A nanobody against a DnaB-like helicase domain

The surface this nanobody covered was mostly helical, a patch of hydrophobic side chains bordered by acidic and polar ones. It belongs to our target, a Mycoplasmatota protein containing a DNA helicase DnaB-like N-terminal domain. Every structure and outcome here was computed, and none was measured in an experiment.

Target sequence: MAKVLPYHREAEQSVLGIIFLDPKEIVSVIDQLNQEDFFEQGHGLIFSAMKDLFQENLKIDYASVAARLEQTQNLERAGGKKYLFQLA

Starting nanobody: QVQLVESGGGLVQAGGSLRLSCAASRRTSTILEMAWFRQAPGKEREFVAKITWSGGTTTYGDSVKGRFTISRDNAEYLVYLQMDSLKPEDTAVYYCAALVIDHTGTRKRLAFYWGQGTQVTVSS

Folding the sequences together gives this model.
């Protein structure tokens, strides 16, 4: 028997953390999740940056995701460098 | 929705071993990661171990590294926790958790599901 805990925030953080920990795990979600599937806008922006990097055959890590978010002017909307580092 | 059922808890003497199992009963949701947490009386819930479903990458809490091993059987939707060199400090209710993509609404969402827990008691 399972109990549902709230939620989208911690689960969203965990999915992003999995990808930071082991970037090839993005393969298991890339066709199933889009930016709009994240309740938190910032999490969706981070995931979108990860998808872009993956599709461009670039590495996914804290530095590359931060740089992509800054390049697209989304870093602050995604929670800033400190938050991004905590997820990583 | 995913339903999780833990088993294998019990009473064991310090230095002993125990193996916990967790069965996931619903297979329509996408499981991304399975984990074990524990909670001792009067303490906050503590992370024990997790394993990514696809890649099998494991992570352990500092207090259990080298003593506990997480593993999974993807085909049977099972996750295990082998607990060796048990100490009285390991006494707790152990909970299985799953991180999933939940497809049940009009919109996909990410969610954790938790089991009811299984008691592990380590006597000195």
């Amino acid at each position: 028997m399972a109990k549902v805990l709230p939620y989208h925030r911690e689960a969203e953080q965990s999915v992003l953390g999995i990808i930071f920990l082991d970037p090839k795990e993005i393969v298991s979600v890339i066709d199933q999740l889009n930016q709009e599937d994240f309740f938190e806008q910032g999490h969706g922006l981070i995931f979108s940056a990860m998808k872009d990097l993956f599709q461009e055959n670039l590495k996914i890590d804290y530095a590359s995701v931060a740089a992509r978010l800054e390049q697209t002017q989304n870093l602050e909307r995604a929670g800033g460098k400190k938050y991004l580092f905590q997820l990583a | 929705q995913v339903q999780l059922v833990e088993s294998g808890g019990g009473l064991v003497q310090a230095g002993g071993s125990l193996r916990l199992s967790c069965a996931a009963s619903r297979r329509t949701s996408t499981i991304l990661e399975m984990a074990w947490f524990r909670q001792a009386p009067g303490k906050e819930r503590e992370f024990v171990a997790k394993i990514t479903w696809s890649g099998g990458t494991t992570t352990y809490g500092d207090s259990v590294k080298g003593r506990f091993t997480i593993s999974r059987d993807n085909a049977e939707y099972l996750v295990y926790l082998q607990m060796d060199s048990l100490k009285p400090e390991d006494t707790a209710v152990y909970y299985c958790a799953a991180l999933v993509i939940d497809h049940t609404g009009t919109r996909k969402r990410l969610a954790f599901y938790w089991g009811q827990g299984t008691q592990v008691t380590v006597s000195s």

Numbering is sequential along each chain, with no antibody scheme applied. At the start, the binder's CDR3 lay across the target's A11, V15, L33 and F38 and reached its E36 and D37. CDR1 met the target's I18, V29 and Q32, while CDR2 hydrogen-bonded to its D22 and E25. All substitutions were in the binder, and each trial was compared with the baseline, the best design up to that point.

Trial 1. We begin with T52L and F112V, which together were predicted to diminish binding. In CDR2, leucine reached the target's I18 but had no hydroxyl to keep threonine's hydrogen bond to E25. In CDR3, the smaller valine kept the target's A11 and made a backbone hydrogen bond to H8, but lost E10 and S14. Either loss could have mattered.

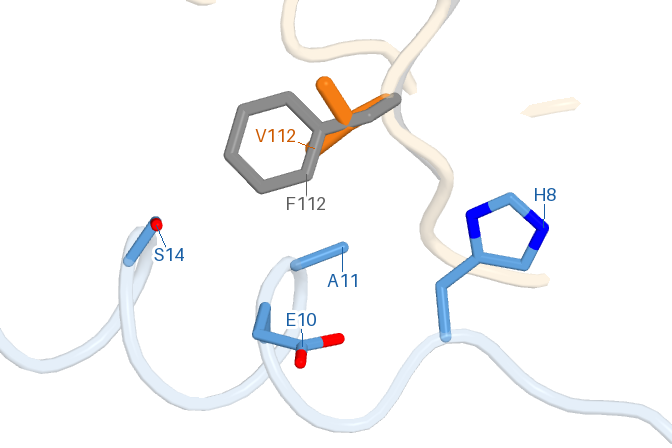
F112V beside the target's H8, E10, A11 and S14, with the old side chain gray, the new one orange and target residues blue. Only one of the repeated predictions is pictured each time, with dashes for its possible hydrogen bonds; the text counts only contacts that most of the models share.

Trial 2. With L110I and F112I, the modelled interaction got stronger, and both substitutions entered the baseline. I110 met the same target residues as leucine: A11, E12, V15, L33 and F38. I112 kept E10 and A11 but gave up S14, and the binder's R107 lost its hydrogen bond to the target's E36 backbone. The contacts did not explain the gain.

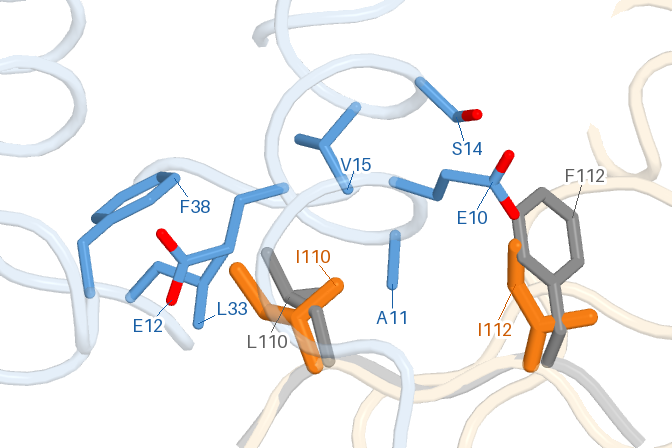
L110I and F112I with the target's E10, A11, E12, S14, V15, L33 and F38.

Trial 3. R109Y and I112H left predicted binding about the same. Tyrosine settled against the target's H8, which arginine had only grazed, while histidine kept A11 and lost E10. The effects may have cancelled, or both may have been small. The baseline stood.

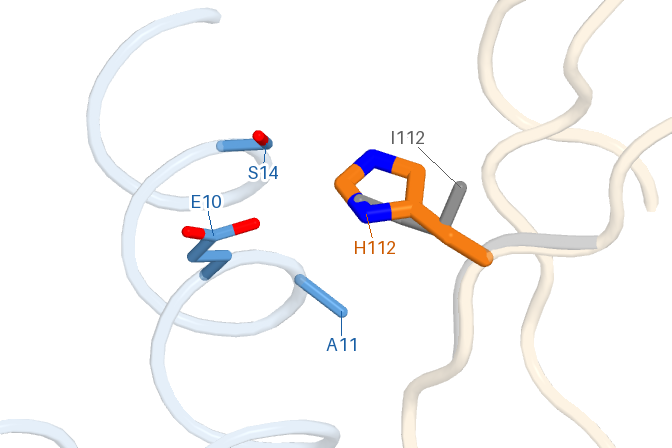
I112H near the target's E10, A11 and S14.

Trial 4. K108N and I110M were predicted to boost binding, and both were carried forward. Asparagine kept lysine's hydrogen bond to the target's Q32 backbone while surrendering the salt bridge to D37. Methionine touched the same residues as isoleucine, and its flexible chain may have fitted that largely hydrophobic patch better. Elsewhere, the binder's L99 reached the target's I18, and its R107 regained the bond to the E36 backbone. We cannot divide the credit, but the salt bridge was evidently dispensable.

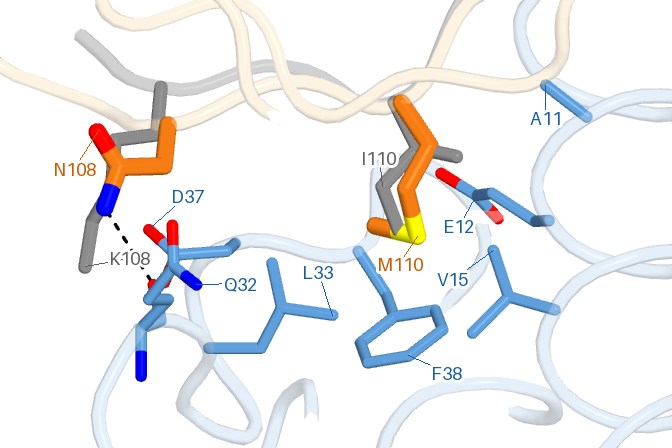
I110M and K108N with the target's A11, E12, V15, Q32, L33, D37 and F38.

Trial 5. After E33L in CDR1 and G55L in CDR2, the modelled interaction was essentially unchanged, so neither was kept. The binder's L33 rested on the target's I18, as glutamate had. L55 retained the backbone hydrogen bond to the target's E25 and added packing against D22, K24 and E25. Leucine may have had little to gain among such charged neighbours.

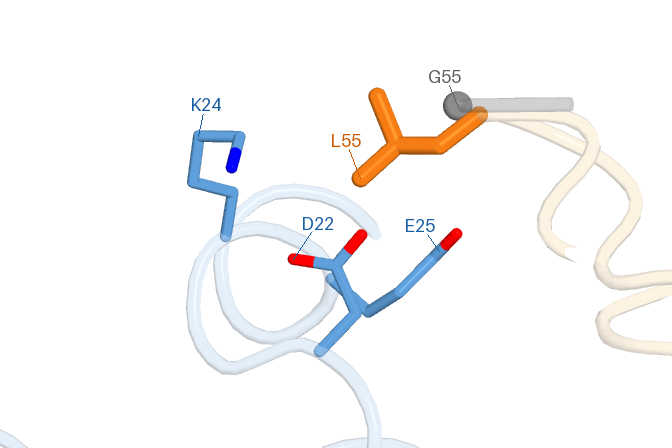
G55L beside the target's D22, K24 and E25.

Trial 6. Pairing L32F with L99G made the modelled interaction weaker. Glycine, having no side chain, lost leucine's hold on the target's A11, S14, V15 and I18. The binder's F32 left V29 for S14, V15 and I18, covering much of the vacated surface. The binder's E33 also bonded to S14, and its T52 reached I18, but these additions apparently could not replace the leucine contacts.

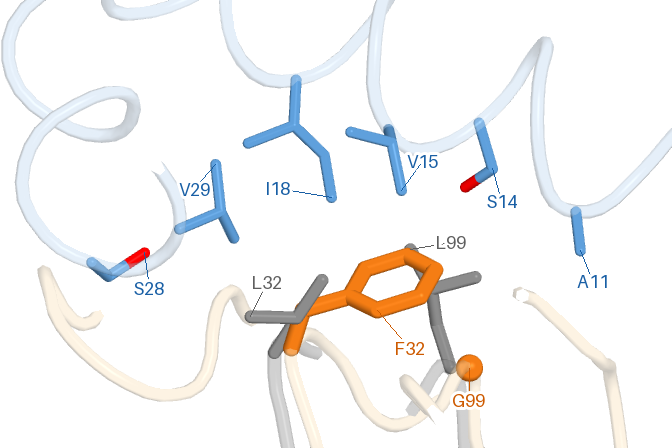
L32F and L99G with the target's A11, S14, V15, I18, S28 and V29.

Trial 7. T30V with I101F was predicted to diminish binding sharply. Valine resembles threonine without the hydroxyl, and it lost the hydrogen bond to the target's Q32. Phenylalanine kept Q32 and L33 but lost isoleucine's contact with V29. The binder's R107 and N108 also lost their bonds to the target backbone, and its T52 stopped packing against E25, suggesting a disturbance across the interface.

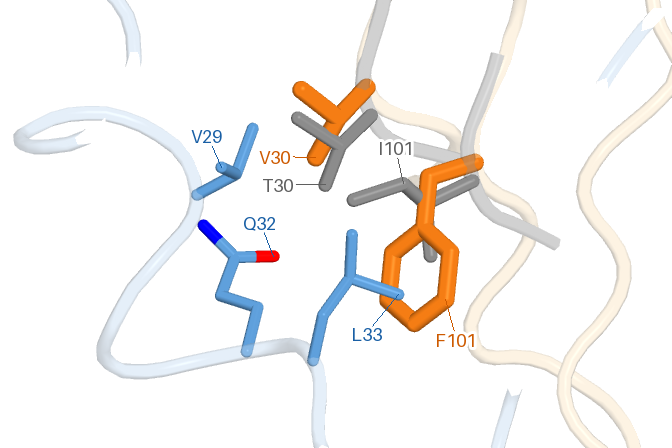
I101F and T30V near the target's V29, Q32 and L33.

Trial 8. The modelled interaction also got much weaker with I101T and M110F. The smaller, polar threonine lost the target's V29 and Q32 and only brushed L33. Phenylalanine kept all of methionine's partners and added D37, though its rigid ring may have fitted poorly. The binder's T57 gained contact with L21, while its T30 stopped packing against Q32. Lost hydrophobic cover at position 101 was a plausible cause.

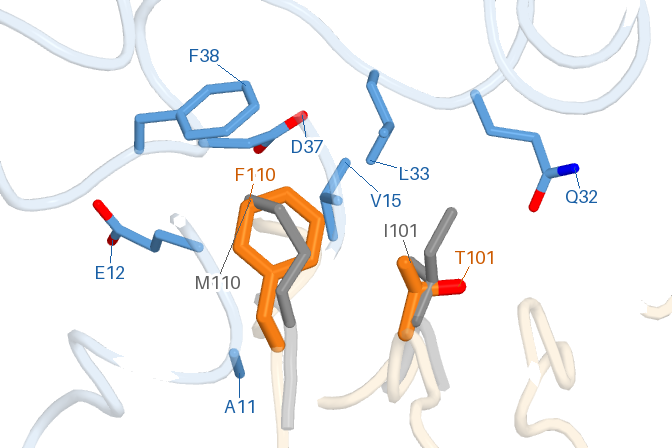
M110F and I101T with the target's A11, E12, V15, Q32, L33, D37 and F38.

Trial 9. L99E and I101T brought a large predicted loss of binding. Glutamate kept leucine's partners and hydrogen-bonded to the target's S14, but placed a charge against A11, V15 and I18. T101 bonded to the target's Q32 and touched L33, again missing V29, and the binder's T30 lost its packing against Q32. New hydrogen bonds probably could not pay for burying polar groups on hydrophobic surface.

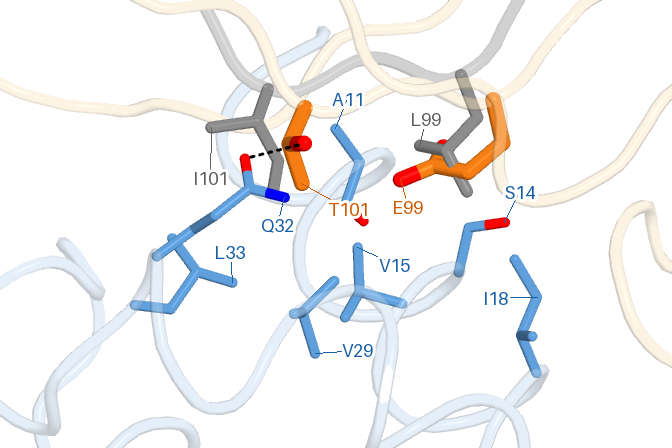
L99E and I101T with the target's A11, S14, V15, I18, V29, Q32 and L33.

Trial 10. T30D and T52S weakened the modelled interaction. Aspartate still touched the target's Q32, but without threonine's hydrogen bond. Serine made the opposite trade at E25, keeping the bond and losing the packing, presumably for want of a methyl group. The binder's R107 gained contact with D37, while its L99 slipped off I18.

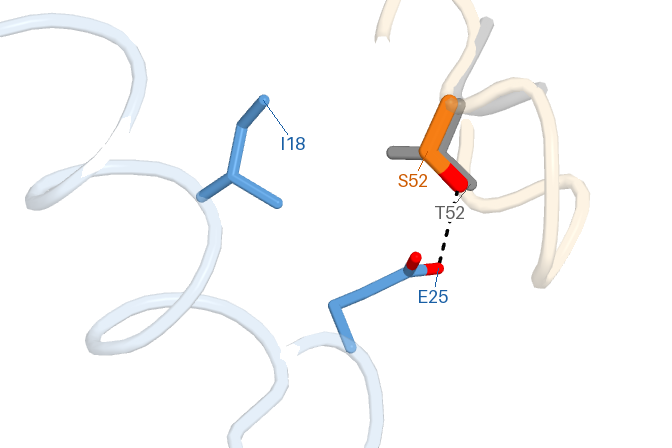
T52S near the target's I18 and E25.

Trial 11. T52D and T57I, both in CDR2, were predicted to diminish binding. Aspartate put a negative charge near the target's D22 and E25, where repulsion would be expected, and isoleucine could not keep threonine's hydrogen bond to D22. The binder's S54 picked up a bond to E25, but its G55 lost one. This acidic edge seemed to suit neutral hydrogen-bond donors.

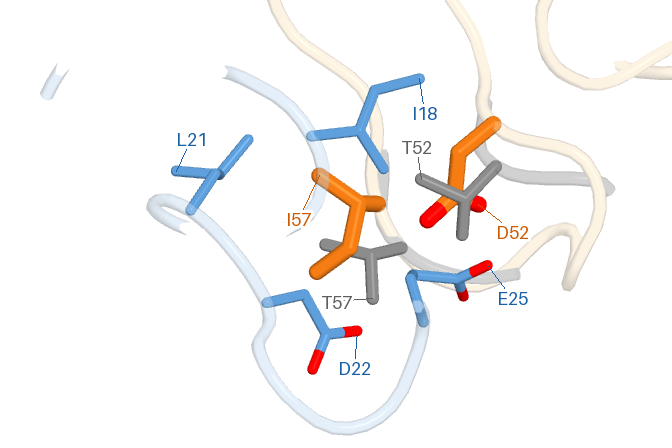
T52D and T57I with the target's I18, L21, D22 and E25.

Trial 12. Under T52S and N108L, the modelled interaction got weaker. Serine again bonded to the target's E25 without packing against it. Leucine made only glancing contact with Q32 and D37, and lost the bond to the Q32 backbone that both lysine and asparagine had made. The neighbouring binder residue, R107, lost its bond to the target's E36 backbone too.

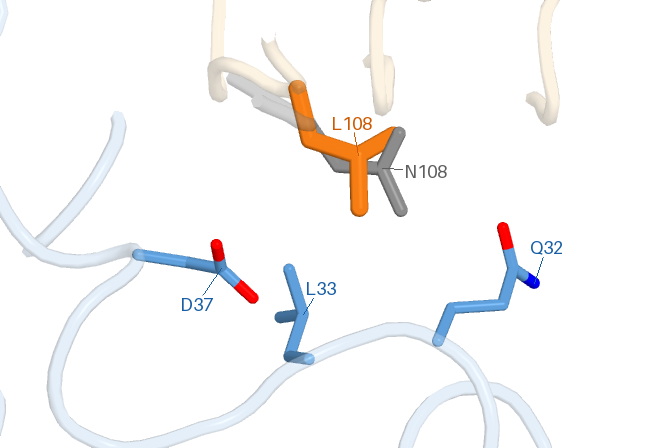
N108L beside the target's Q32, L33 and D37.

Trial 13. T52S, this time with L99Y, was predicted to diminish binding greatly. Serine behaved as before, while tyrosine touched only the target's S14, abandoning A11, V15 and I18. The other T52S pairs had lost less, which pointed toward the tyrosine, perhaps too bulky for leucine's place.

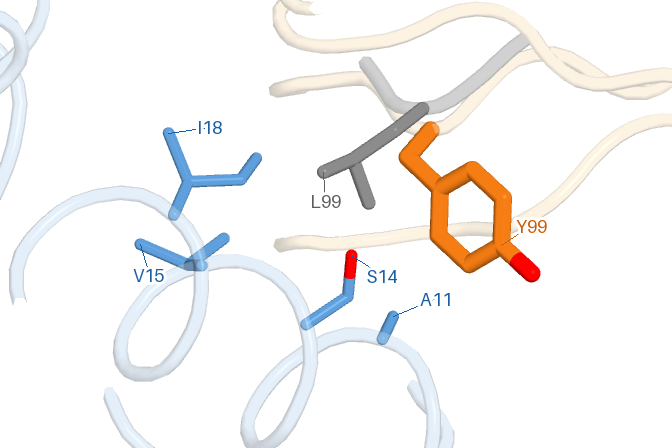
L99Y with the target's A11, S14, V15 and I18.

Trial 14. S54A and I112Y gave a weaker modelled interaction. Alanine lacked the hydroxyl that had bonded to the target's S28. Tyrosine kept A11 and traded E10 for packing and a hydrogen bond at S14. The binder's T52 and T57 gained contact with I18 and L21, respectively, while its L99 lost I18. With so much shifting, no single cause stood out.

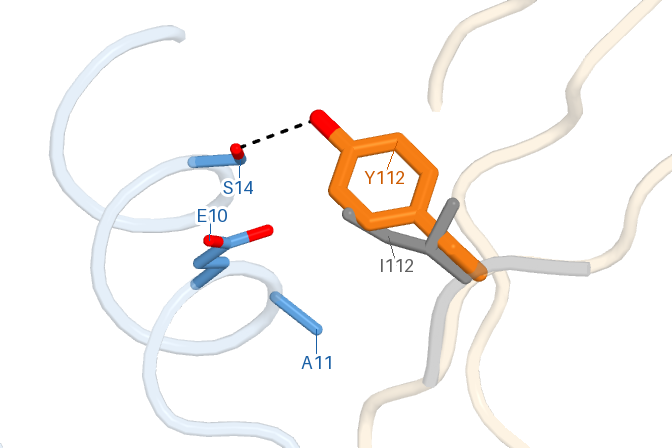
I112Y near the target's E10, A11 and S14.

Trial 15. With I101R and R107S, predicted binding fell steeply. The baseline had held I101 against the target's V29, Q32 and L33, with R107 bonded to the E36 backbone. The variant could not be placed reliably, so its contacts were unknown. A long, charged arginine was plausibly a poor match for isoleucine's largely hydrophobic site.

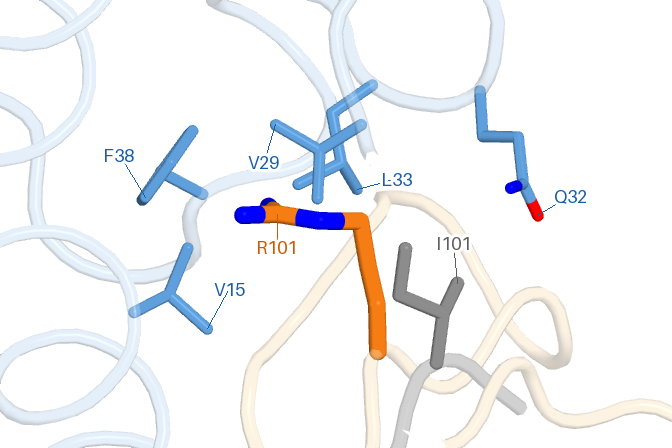
I101R, with the variant laid onto the earlier design's pose, near the target's V15, V29, Q32, L33 and F38.

Trial 16. T30S and M110L were predicted to diminish binding. Serine kept the hydrogen bond to the target's Q32 but lost threonine's packing. Leucine, the original residue at 110, met the same target residues as methionine, while the binder's L99 lost I18. Any difference between leucine and methionine was too subtle for these contacts to show.

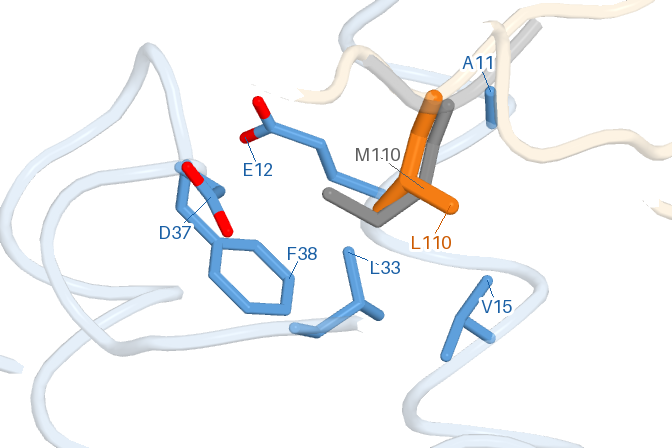
M110L with the target's A11, E12, V15, L33, D37 and F38.

Trial 17. H103R and R107F, both in CDR3, made no appreciable difference to the modelled interaction and were not kept. Arginine took over histidine's hydrogen bond to the target's Q32. Phenylalanine replaced the bond to the E36 backbone with packing against E36, suggesting that this bond was not essential.

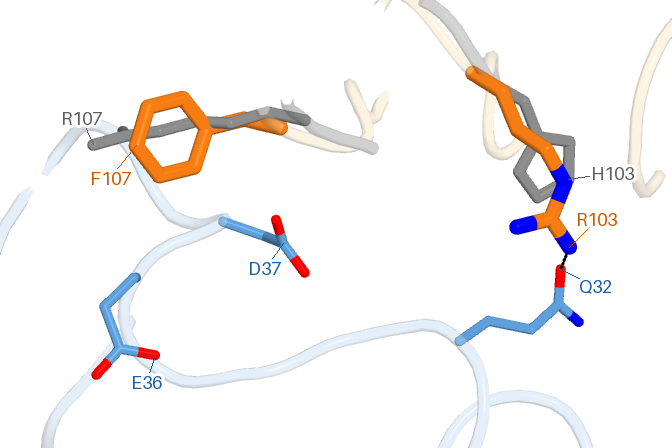
R107F and H103R near the target's Q32, E36 and D37.

Trial 18. Combining T52I with I101R made the modelled interaction far weaker. The binding arrangement was again too uncertain to read. Isoleucine lacked the hydroxyl with which T52 had bonded to the target's E25, and arginine brought charge to a position that had covered V29 and L33. Both I101R variants had now lost a dependable placement, casting suspicion on the arginine.

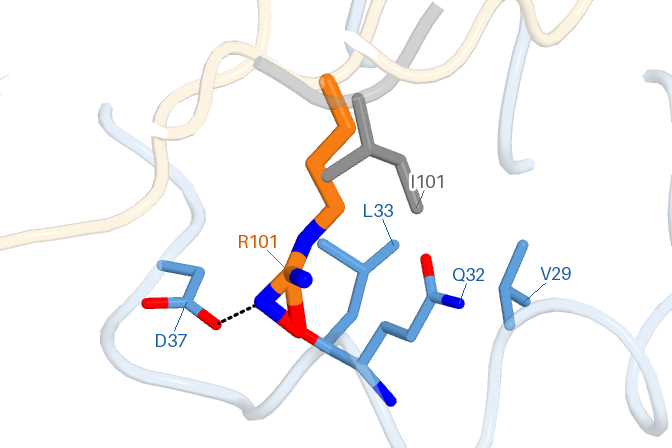
I101R with the target's V29, Q32, L33 and D37.

Trial 19. T30S with I112F left predicted binding roughly level, and the baseline stayed. Serine again kept only its hydrogen bond to the target's Q32, while phenylalanine added S14 to E10 and A11. The binder's L32 gained V15, and its L99 lost I18. The contrast with trial 16 hinted that M110L had been costly there, although F112 might have offset a cost of serine here.

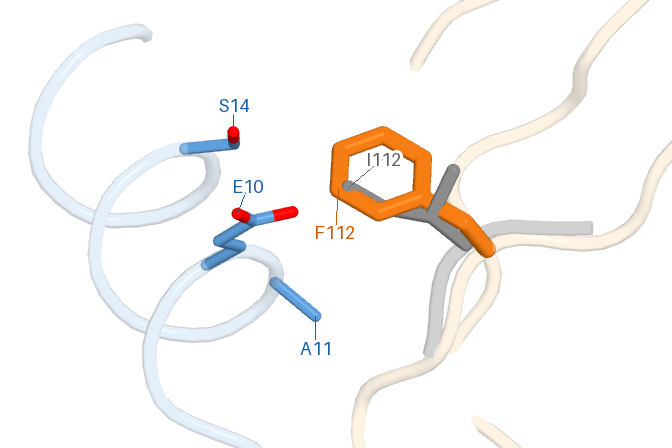
I112F beside the target's E10, A11 and S14.

The best design overall came from trial 4. It differed from the start by K108N, L110M and F112I, all in CDR3, and was predicted to bind better, with moderate confidence in the modelled interface.

Final nanobody: QVQLVESGGGLVQAGGSLRLSCAASRRTSTILEMAWFRQAPGKEREFVAKITWSGGTTTYGDSVKGRFTISRDNAEYLVYLQMDSLKPEDTAVYYCAALVIDHTGTRNRMAIYWGQGTQVTVSS

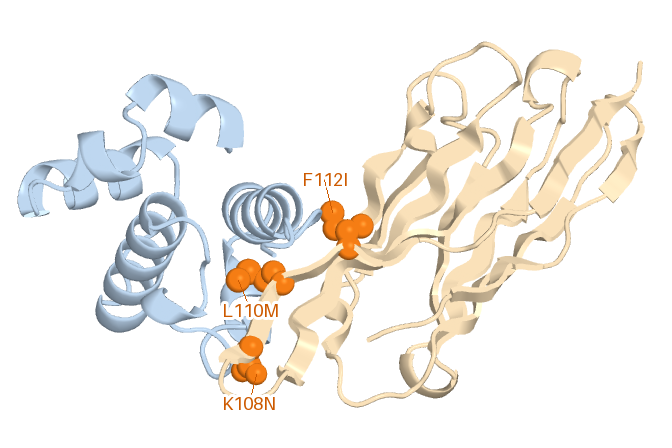
The final complex, with the target pale blue, the binder pale orange and the side chains that differ from the start as orange spheres.

So what did this target want? Substitutions always came in pairs, so the lessons are inferences. The predictions favored an aliphatic core in CDR3: L99 on the target's A11, V15 and I18, I101 on its V29 and L33, and M110 on its A11, V15, L33 and F38. Every variant that replaced I101 fared far worse. Glycine, glutamate or tyrosine at 99 also accompanied losses, as did phenylalanine at 110.

Around that core, the predictions favored neutral hydrogen-bonding side chains: the binder's T30 at the target's Q32, T52 at E25, S54 at S28, T57 at D22 and N108 at the Q32 backbone. Threonine at 52 supplied both a bond and packing, and every pair that replaced it fell behind. Binder positions 33, 55, 103, 107, 109 and 112 seemed more tolerant, and a salt bridge to the target's D37 was unnecessary. What the predictions disfavored was charge or aromatic bulk in the core, negative charge beside the target's D22 and E25, and hydrophobic replacements for the hydroxyls along the rim.